Q: The target is the UPF0145 protein BMI87_13045 from Paracoccaceae.

Target sequence: MARTCIDCGKSVSFFGSVDGRCQECQLAHIRERSTGETSAEHEEKKKARHKVEQAVLDVVLTTEAVAPFPILERLDIVTAECAFGMNIFRDLFASVRDITGGRSEAVQKTMRDTRKVALDELRREAHALGANAVIGVSLSYTELSGAGNMVLLVASGTAVKAEC

Starting binder: SEEARRELERKMRIILDLAIRLVRMYKREQKKPPKIYSERHMLFHLEQFFAVAFEQLGLNPDDPETARLFLEVKRKVYALIAEQ

The predicted pose of the binder on its target:
């Protein structure tokens, strides 16, 4: 079943949606209602979020340093960092005796999905600069021992305006 | 059956309690330098926690009563996240 956020239009999962909204739009909805804004002000903010989300989703990411499309303008280097605290994750699941901490596909999926978060943040950084693409995208993983087995994922690239 | 419903409600209480712990841990970490734990990171891990919890507790997301009770859990968790 395909699910999309009624506010911003992005694809959502059963687990990542609330009352037809993605997580971020649900938080925005709750917070905006608490400020006493008018219905017109609320609807205008929803339209703005939808426009931004669509533009962010459209930012092209490529690992190619030599762009496969014409570069009109180079804007800046962009980075995004995503930390995952393994102790927090492990402690959370270990507190439920019905949930075992054995090796599972859940750990591998979490690592893959952390990468998605970092890349989405990279798109947002690029969009904020006016870019529609990021070239030379690179990802690196660093384990930070002694800090609760934290994994630091860094995404980087060159934000550009391109014909893509 | 009423016994099946009670078991389902028990599992939802477990999920709610753990989700509250996760949210509170992230809010504490977000106040510490360096500030590398964002609200977006928390939301991502919360979604993954729900998925793993459903798998580990044997919950069926296609079951209408399960989905209804889980919606109430989500509403409570997101209200907590939205607090200042």
């Amino acid at each position: 079943m395909a699910r999309t956020c009624i506010d911003c239009g992005k694809s959502v999962s059963f687990f990542g949606s609330v009352d037809g909204r993605c997580q971020e739009c649900q938080l925005a909805h709750i917070r905006e209602r608490s400020t006493g804004e008018t219905s017109a002000e609320h609807e205008e903010k929803k339209k703005a979020r939808h426009k931004v989300e669509q533009a962010v989703l459209d930012v092209v990411l490529t690992t190619e340093a030599v762009a496969p499309f014409p570069i009109l303008e180079r804007l800046d280097i962009v980075t995004a960092e995503c930390a995952f605290g393994m102790n927090i994750f492990r402690d959370l699941f270990a507190s439920v005796r019905d949930i075992t901490g054995g090796r599972s596909e859940a750990v591998q999926k979490t690592m893959r999905d952390t990468r998605k978060v970092a890349l989405d943040e990279l798109r947002r950084e690029a969009h904020a600069l006016g870019a529609n693409a990021v070239i030379g995208v690179s990802l690196s993983y660093t384990e930070l021992s002694g800090a609760g087995n934290m994994v630091l994922l860094v995404a980087s690239g060159t934000a550009v305006k391109a014909e893509c | 059956s009423e016994e099946a419903r009670r078991e389902l409600e028990r599992k939802m209480r477990i999920i709610l309690d753990l989700a509250i712990r996760l949210v509170r841990m992230y809010k504490r970490e977000q106040k510490k330098p360096p500030k590398i734990y964002s609200e977006r990171h928390m939301l991502f891990h919360l979604e993954q926690f729900f998925a793993v919890a459903f798998e580990q507790l044997g919950l069926n997301p296609d079951d209408p009563e399960t989905a209804r009770l889980f919606l109430e859990v989500k509403r409570k968790v997101y209200a907590l996240i939205a607090e200042q």

A: All structures here, and whether binding rises or falls, come from computation and have not been checked by measurement.

Q: What do the binder edits H45Y, V52R and L71E do?

A: Predicted affinity is essentially unchanged, so the starting design remains the current lead. In the binder's second helix, the larger ring of Y45 keeps target F84 and adds F89, while R52 loses target F93. In the third helix, E71 hydrogen-bonds to the backbone of target D19 but brings like charges together. Gains and losses may cancel.

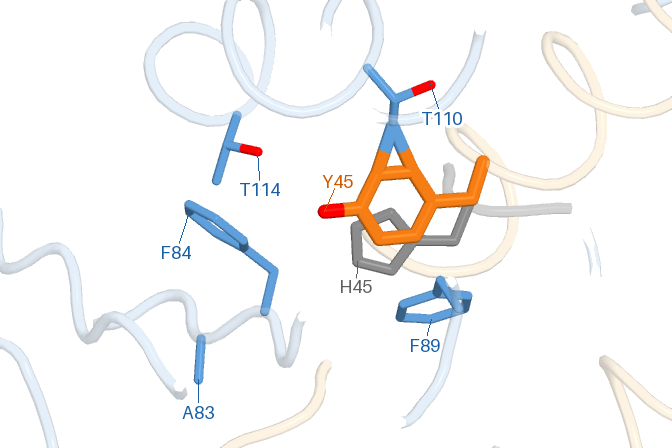
H45Y near target F84 and F89, with the old side chain gray, the new one orange and target residues blue. These views use one predicted model apiece and draw its polar contacts as dashes; some don't hold up in repeat predictions, and the text doesn't count them.

Q: What about Y37K, Q48R and L57E?

A: The modelled interface holds level, and the edits are dropped. Binder loop residue 37 loses target A83 but keeps M150. R48 trades a hydrogen bond to target D113 for contact with T110, and position 57 had little contact to lose.

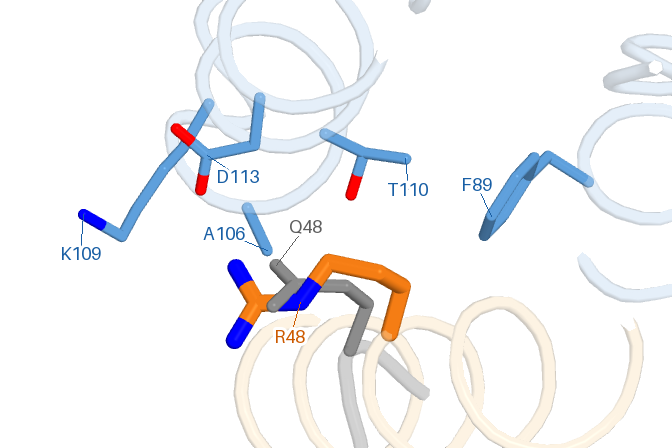
Q48R with target K109, T110 and D113.

Q: And Y37I, F70W, L71S and Y78K?

A: Predicted affinity stays about the same, and the current lead stands. The binder shifts, with K78 meeting target F15 where the tyrosine lay against V18, Q23, Q26 and L27. W70 keeps only target F14, S71 makes no lasting contact, and I37 swaps target A83 for L144. New contacts from the binder's first helix may compensate.

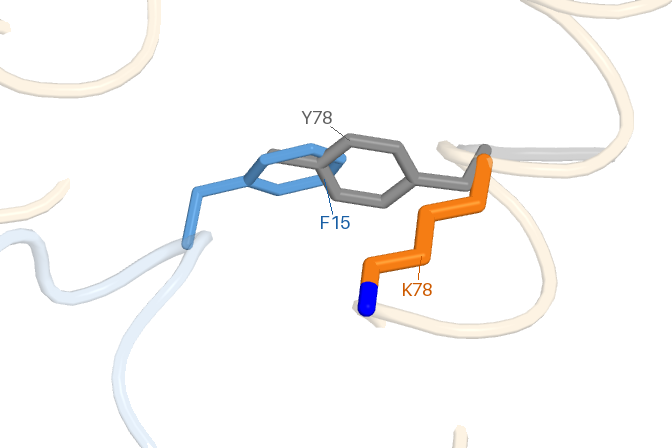
Y78K near target F15, with the old binder laid onto the new pose.

Q: How do R40K, H45Y, F49L and F54W fare?

A: They leave the modelled interface no better or worse and are not kept. Binder K40 retains the salt bridge to target E24 but loses the one to E121, and the smaller L49 only grazes target L92. Y45 adds hydrogen bonds to the backbone of target A83 and F84, while W54 preserves the contacts with target F14 and F15.

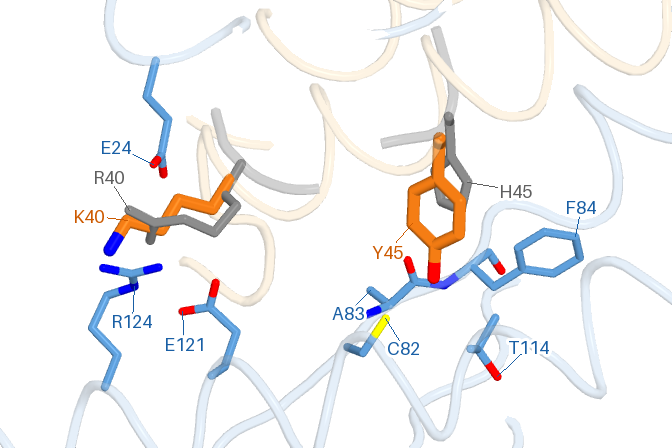
R40K and H45Y with target E24, A83, F84 and E121.

Q: What follows from I14K, F70L and R75E?

A: There is no real change in predicted affinity, or in the current lead. K14, in the binder's first helix, gives up target V96, and E75 loses the salt bridge to target D19. L70 still meets target F14 and F15, so an aliphatic side chain seems adequate there. The contacts do not explain why the losses cost so little.

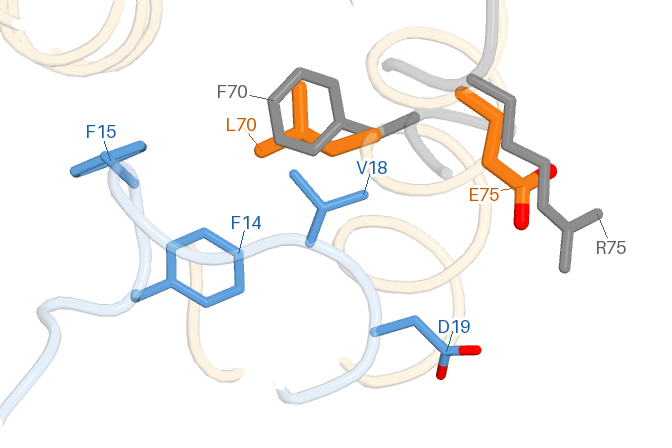
F70L and R75E beside target F14, F15, V18 and D19.

Q: Suppose I14K comes with L22F and Q48H?

A: The modelled interface is comparable, and nothing carries forward. Binder K14 again loses target V96, but the bulkier F22 reaches target F89 as well as L92. H48, able to donate a hydrogen bond like glutamine, keeps the bond to target D113.

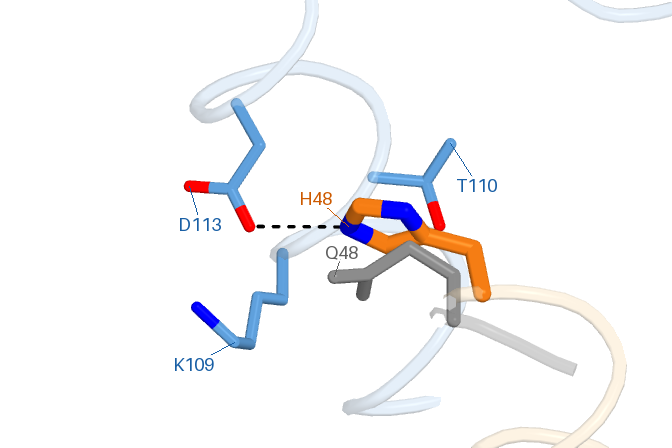
Q48H alongside target K109, T110 and D113.

Q: What happens with Q48E, F49L, Q56A and A79E?

A: Predicted affinity holds steady, so these are set aside. Binder E48 loses the bond to target D113, a fellow acid, and touches F89. L49 exchanges target L92 for F89, and A56 still reaches target I99. A new salt bridge from binder E79 to target R33 may offset the lost bond.

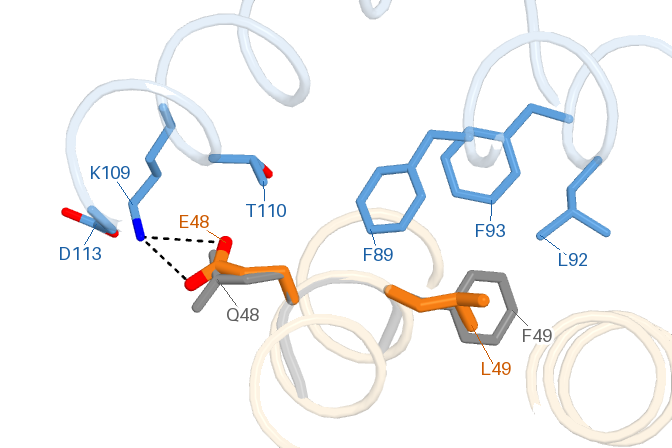
Q48E and F49L among target F89, L92, F93 and D113.

Q: And E2D, Q56K and L69A?

A: Again the modelled interface is about the same, and the current lead stays. Binder positions 2 and 69 have no stable contact before or after. K56 adds target F93 to I99, plausibly through its long hydrocarbon stem, without evident benefit.

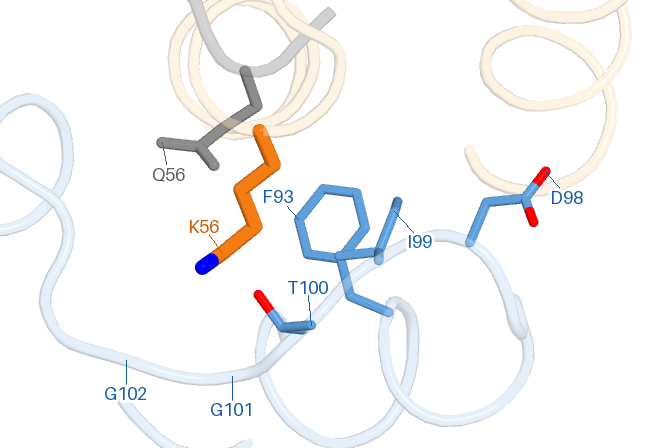
Q56K near target F93 and I99.

Q: What do R10E, F44E, K74P and R75Y do?

A: Predicted affinity decreases sharply, and the edits are discarded. The variant cannot be placed reliably, so only the old contacts offer clues. Binder R10 and R75 formed salt bridges with target D98 and D19, F44 lay against target D113, T114 and V117, and K74 bonded to the backbone of target F14 and S17. Acids at 10 and 44 could repel target aspartates, and proline could disrupt the third helix, but no single cause is isolated.

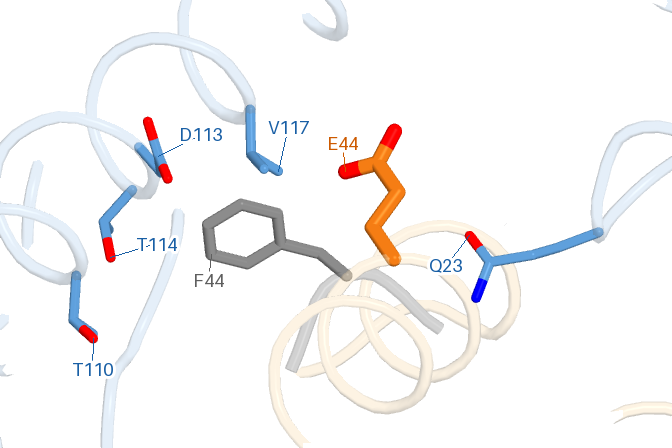
F44E near target D113, T114 and V117, with the variant laid onto the earlier design's pose.

Q: How about R21M, H45I and R75H?

A: The modelled interface neither improves nor deteriorates appreciably, leaving the starting design as the current lead. Binder M21 loses target L92 and the hydrogen bond to S95. The nonpolar I45 touches both target F84 and F89, and H75 replaces the salt bridge to target D19 with a hydrogen bond.

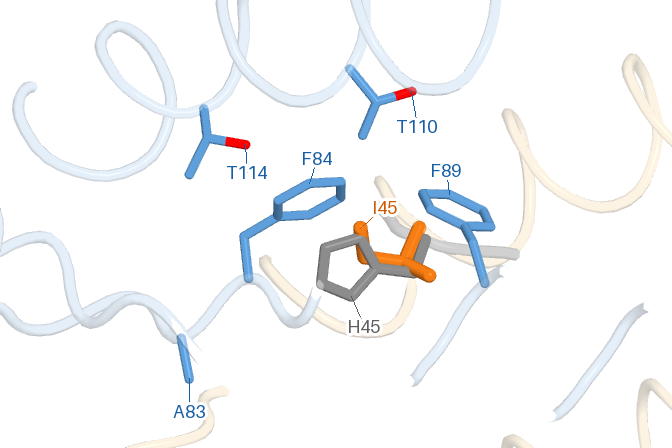
H45I beside target F84 and F89.

Q: What comes of Q48K, A51E, V52M and Q56R?

A: Predicted affinity increases, and this becomes the current lead. All these edits lie in the binder's second helix. K48 turns the hydrogen bond with target D113 into a salt bridge, though it sits near the positive K109. E51 keeps target F15 and reaches K109, while approaching the negative D113. The long, flexible M52 adds target M86 and F89 to F93 and A106, and R56 stays against target I99. Charge pairing and fuller hydrophobic contact may both help, but their shares cannot be separated.

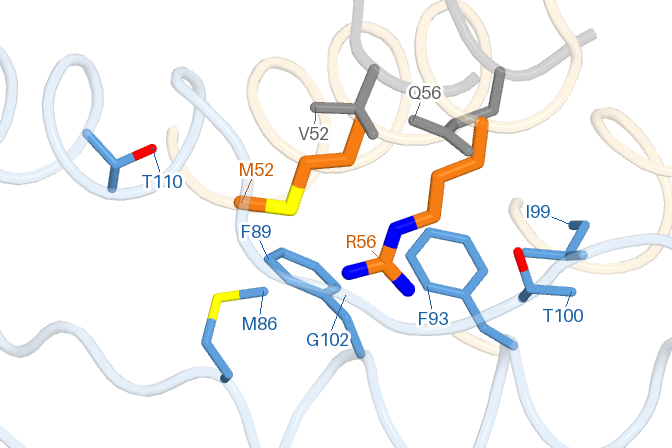
Q56R and V52M with target M86, F89, F93 and I99.

Q: On that background, what do L22Y, E47D and E51K do?

A: The modelled interface deteriorates, so the current lead is retained. Binder E47 hydrogen-bonded to target S13 and rested against F15 and G16, which the shorter D47 only brushes. K51 loses contact with target K109, whose charge it now shares. Y22 gains target I88 and F89, apparently too little to compensate.

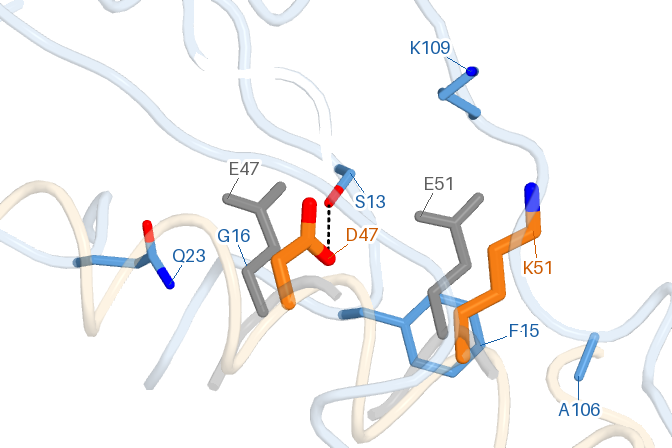
E47D and E51K with target S13, F15, G16 and K109.

Q: And E39T, E47R, P61T and R75K?

A: Predicted affinity decreases, and these edits are dropped. Binder R47 hydrogen-bonds to target Q23 in place of S13. T39 and K75 lose salt bridges to target R31 and D19, while loop residue T61 adds target F15. The D19 bridge was lost earlier at no net cost, and both replacements of E47 accompany a decline, so suspicion falls on position 47, without proof.

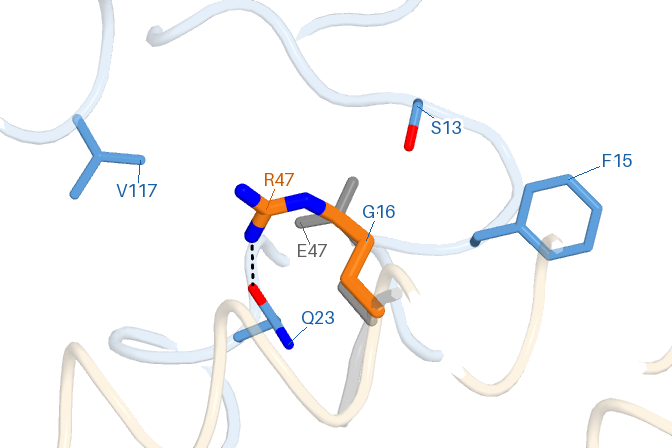
E47R near target S13, F15, G16 and Q23.

Q: What about E3A, E39P and H41N?

A: The modelled interface improves, and these edits join the current lead. Binder H41 has no stable contact in the previous lead, whereas the amide-bearing N41 touches target A83 and hydrogen-bonds to its backbone. Nearby, binder H45 gains a bond to the backbone of target G85. P39 gives up target L27 and the R31 salt bridge, but proline often suits the start of a helix and may steady this one. Position 3 stays clear of the target. No edit is tested alone.

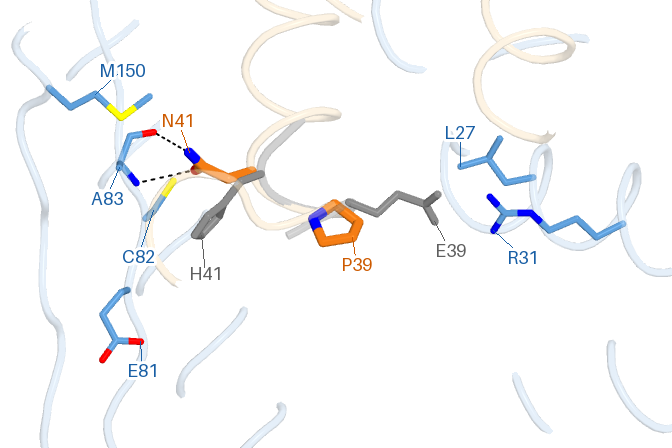
H41N and E39P with target L27, R31 and A83.

Q: How do R10M, R21M, K48Q and A82I fare?

A: Predicted affinity decreases steeply, so none is kept. Binder M10 loses the salt bridge to target D98, and M21 the hydrogen bond to S95. Q48 bonds to target T110 but gives up the D113 salt bridge and contact with F84 and F89. I82 touches more of the target, yet the backbone bonds from binder 81 and 82 to target R31 vanish. R21M was tolerated earlier, so the other edits, or the combination, seem likelier causes.

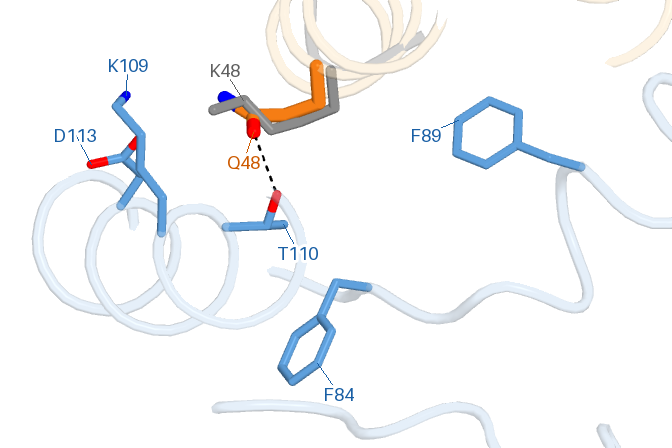
K48Q among target F84, F89, T110 and D113.

Q: Which design is best overall?

A: The one carrying E3A, E39P, H41N, Q48K, A51E, V52M and Q56R. Its predicted affinity is far above the starting design's, and its interface is modelled with confidence.

Final binder: SEAARRELERKMRIILDLAIRLVRMYKREQKKPPKIYSPRNMLFHLEKFFEMAFERLGLNPDDPETARLFLEVKRKVYALIAEQ

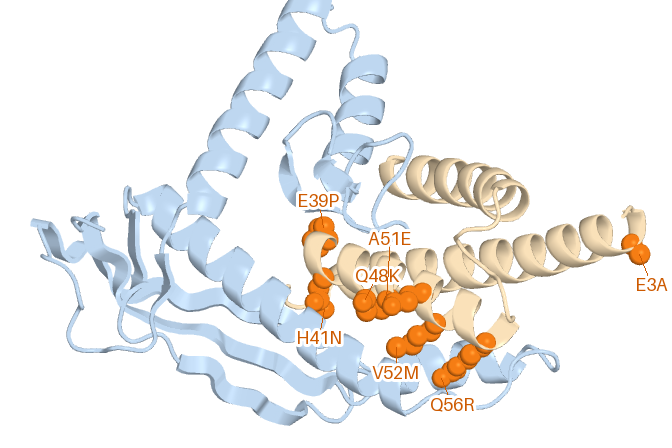
The final complex, with the target pale blue, the binder pale orange and side chains that differ from the start as orange spheres.

Q: What does this target want from a binder?

A: The predictions favor a central helix with hydrophobic side chains for the target's aromatic patches. Binder F44 covers target F84 and V117, and binder F49 and M52 meet target F89 and F93. Binder F50, F54 and F70 gather around the target's F14 and F15 loop. From the flanking helices, binder L18 and L22 cover the target stretch from F89 to V96, and binder Y78 lies against target L27.

Around these, the predictions favor matched charges: binder R10 with target D98, R40 with target E24 and E121, K48 with target D113, and E51 with target K109. Hydrogen bonds run from binder E47 to target S13, and from binder N41 and K74 to the target's backbone. Binder positions 14, 21, 45 and 75 appear more forgiving.

Since the edits come in groups, the cautions are inferences. The predictions argue against removing the positive charge at binder 10 or 48 from the final design, shortening E47 or reversing its charge, and placing an acid at 44, a lysine at 51 or a proline at 74.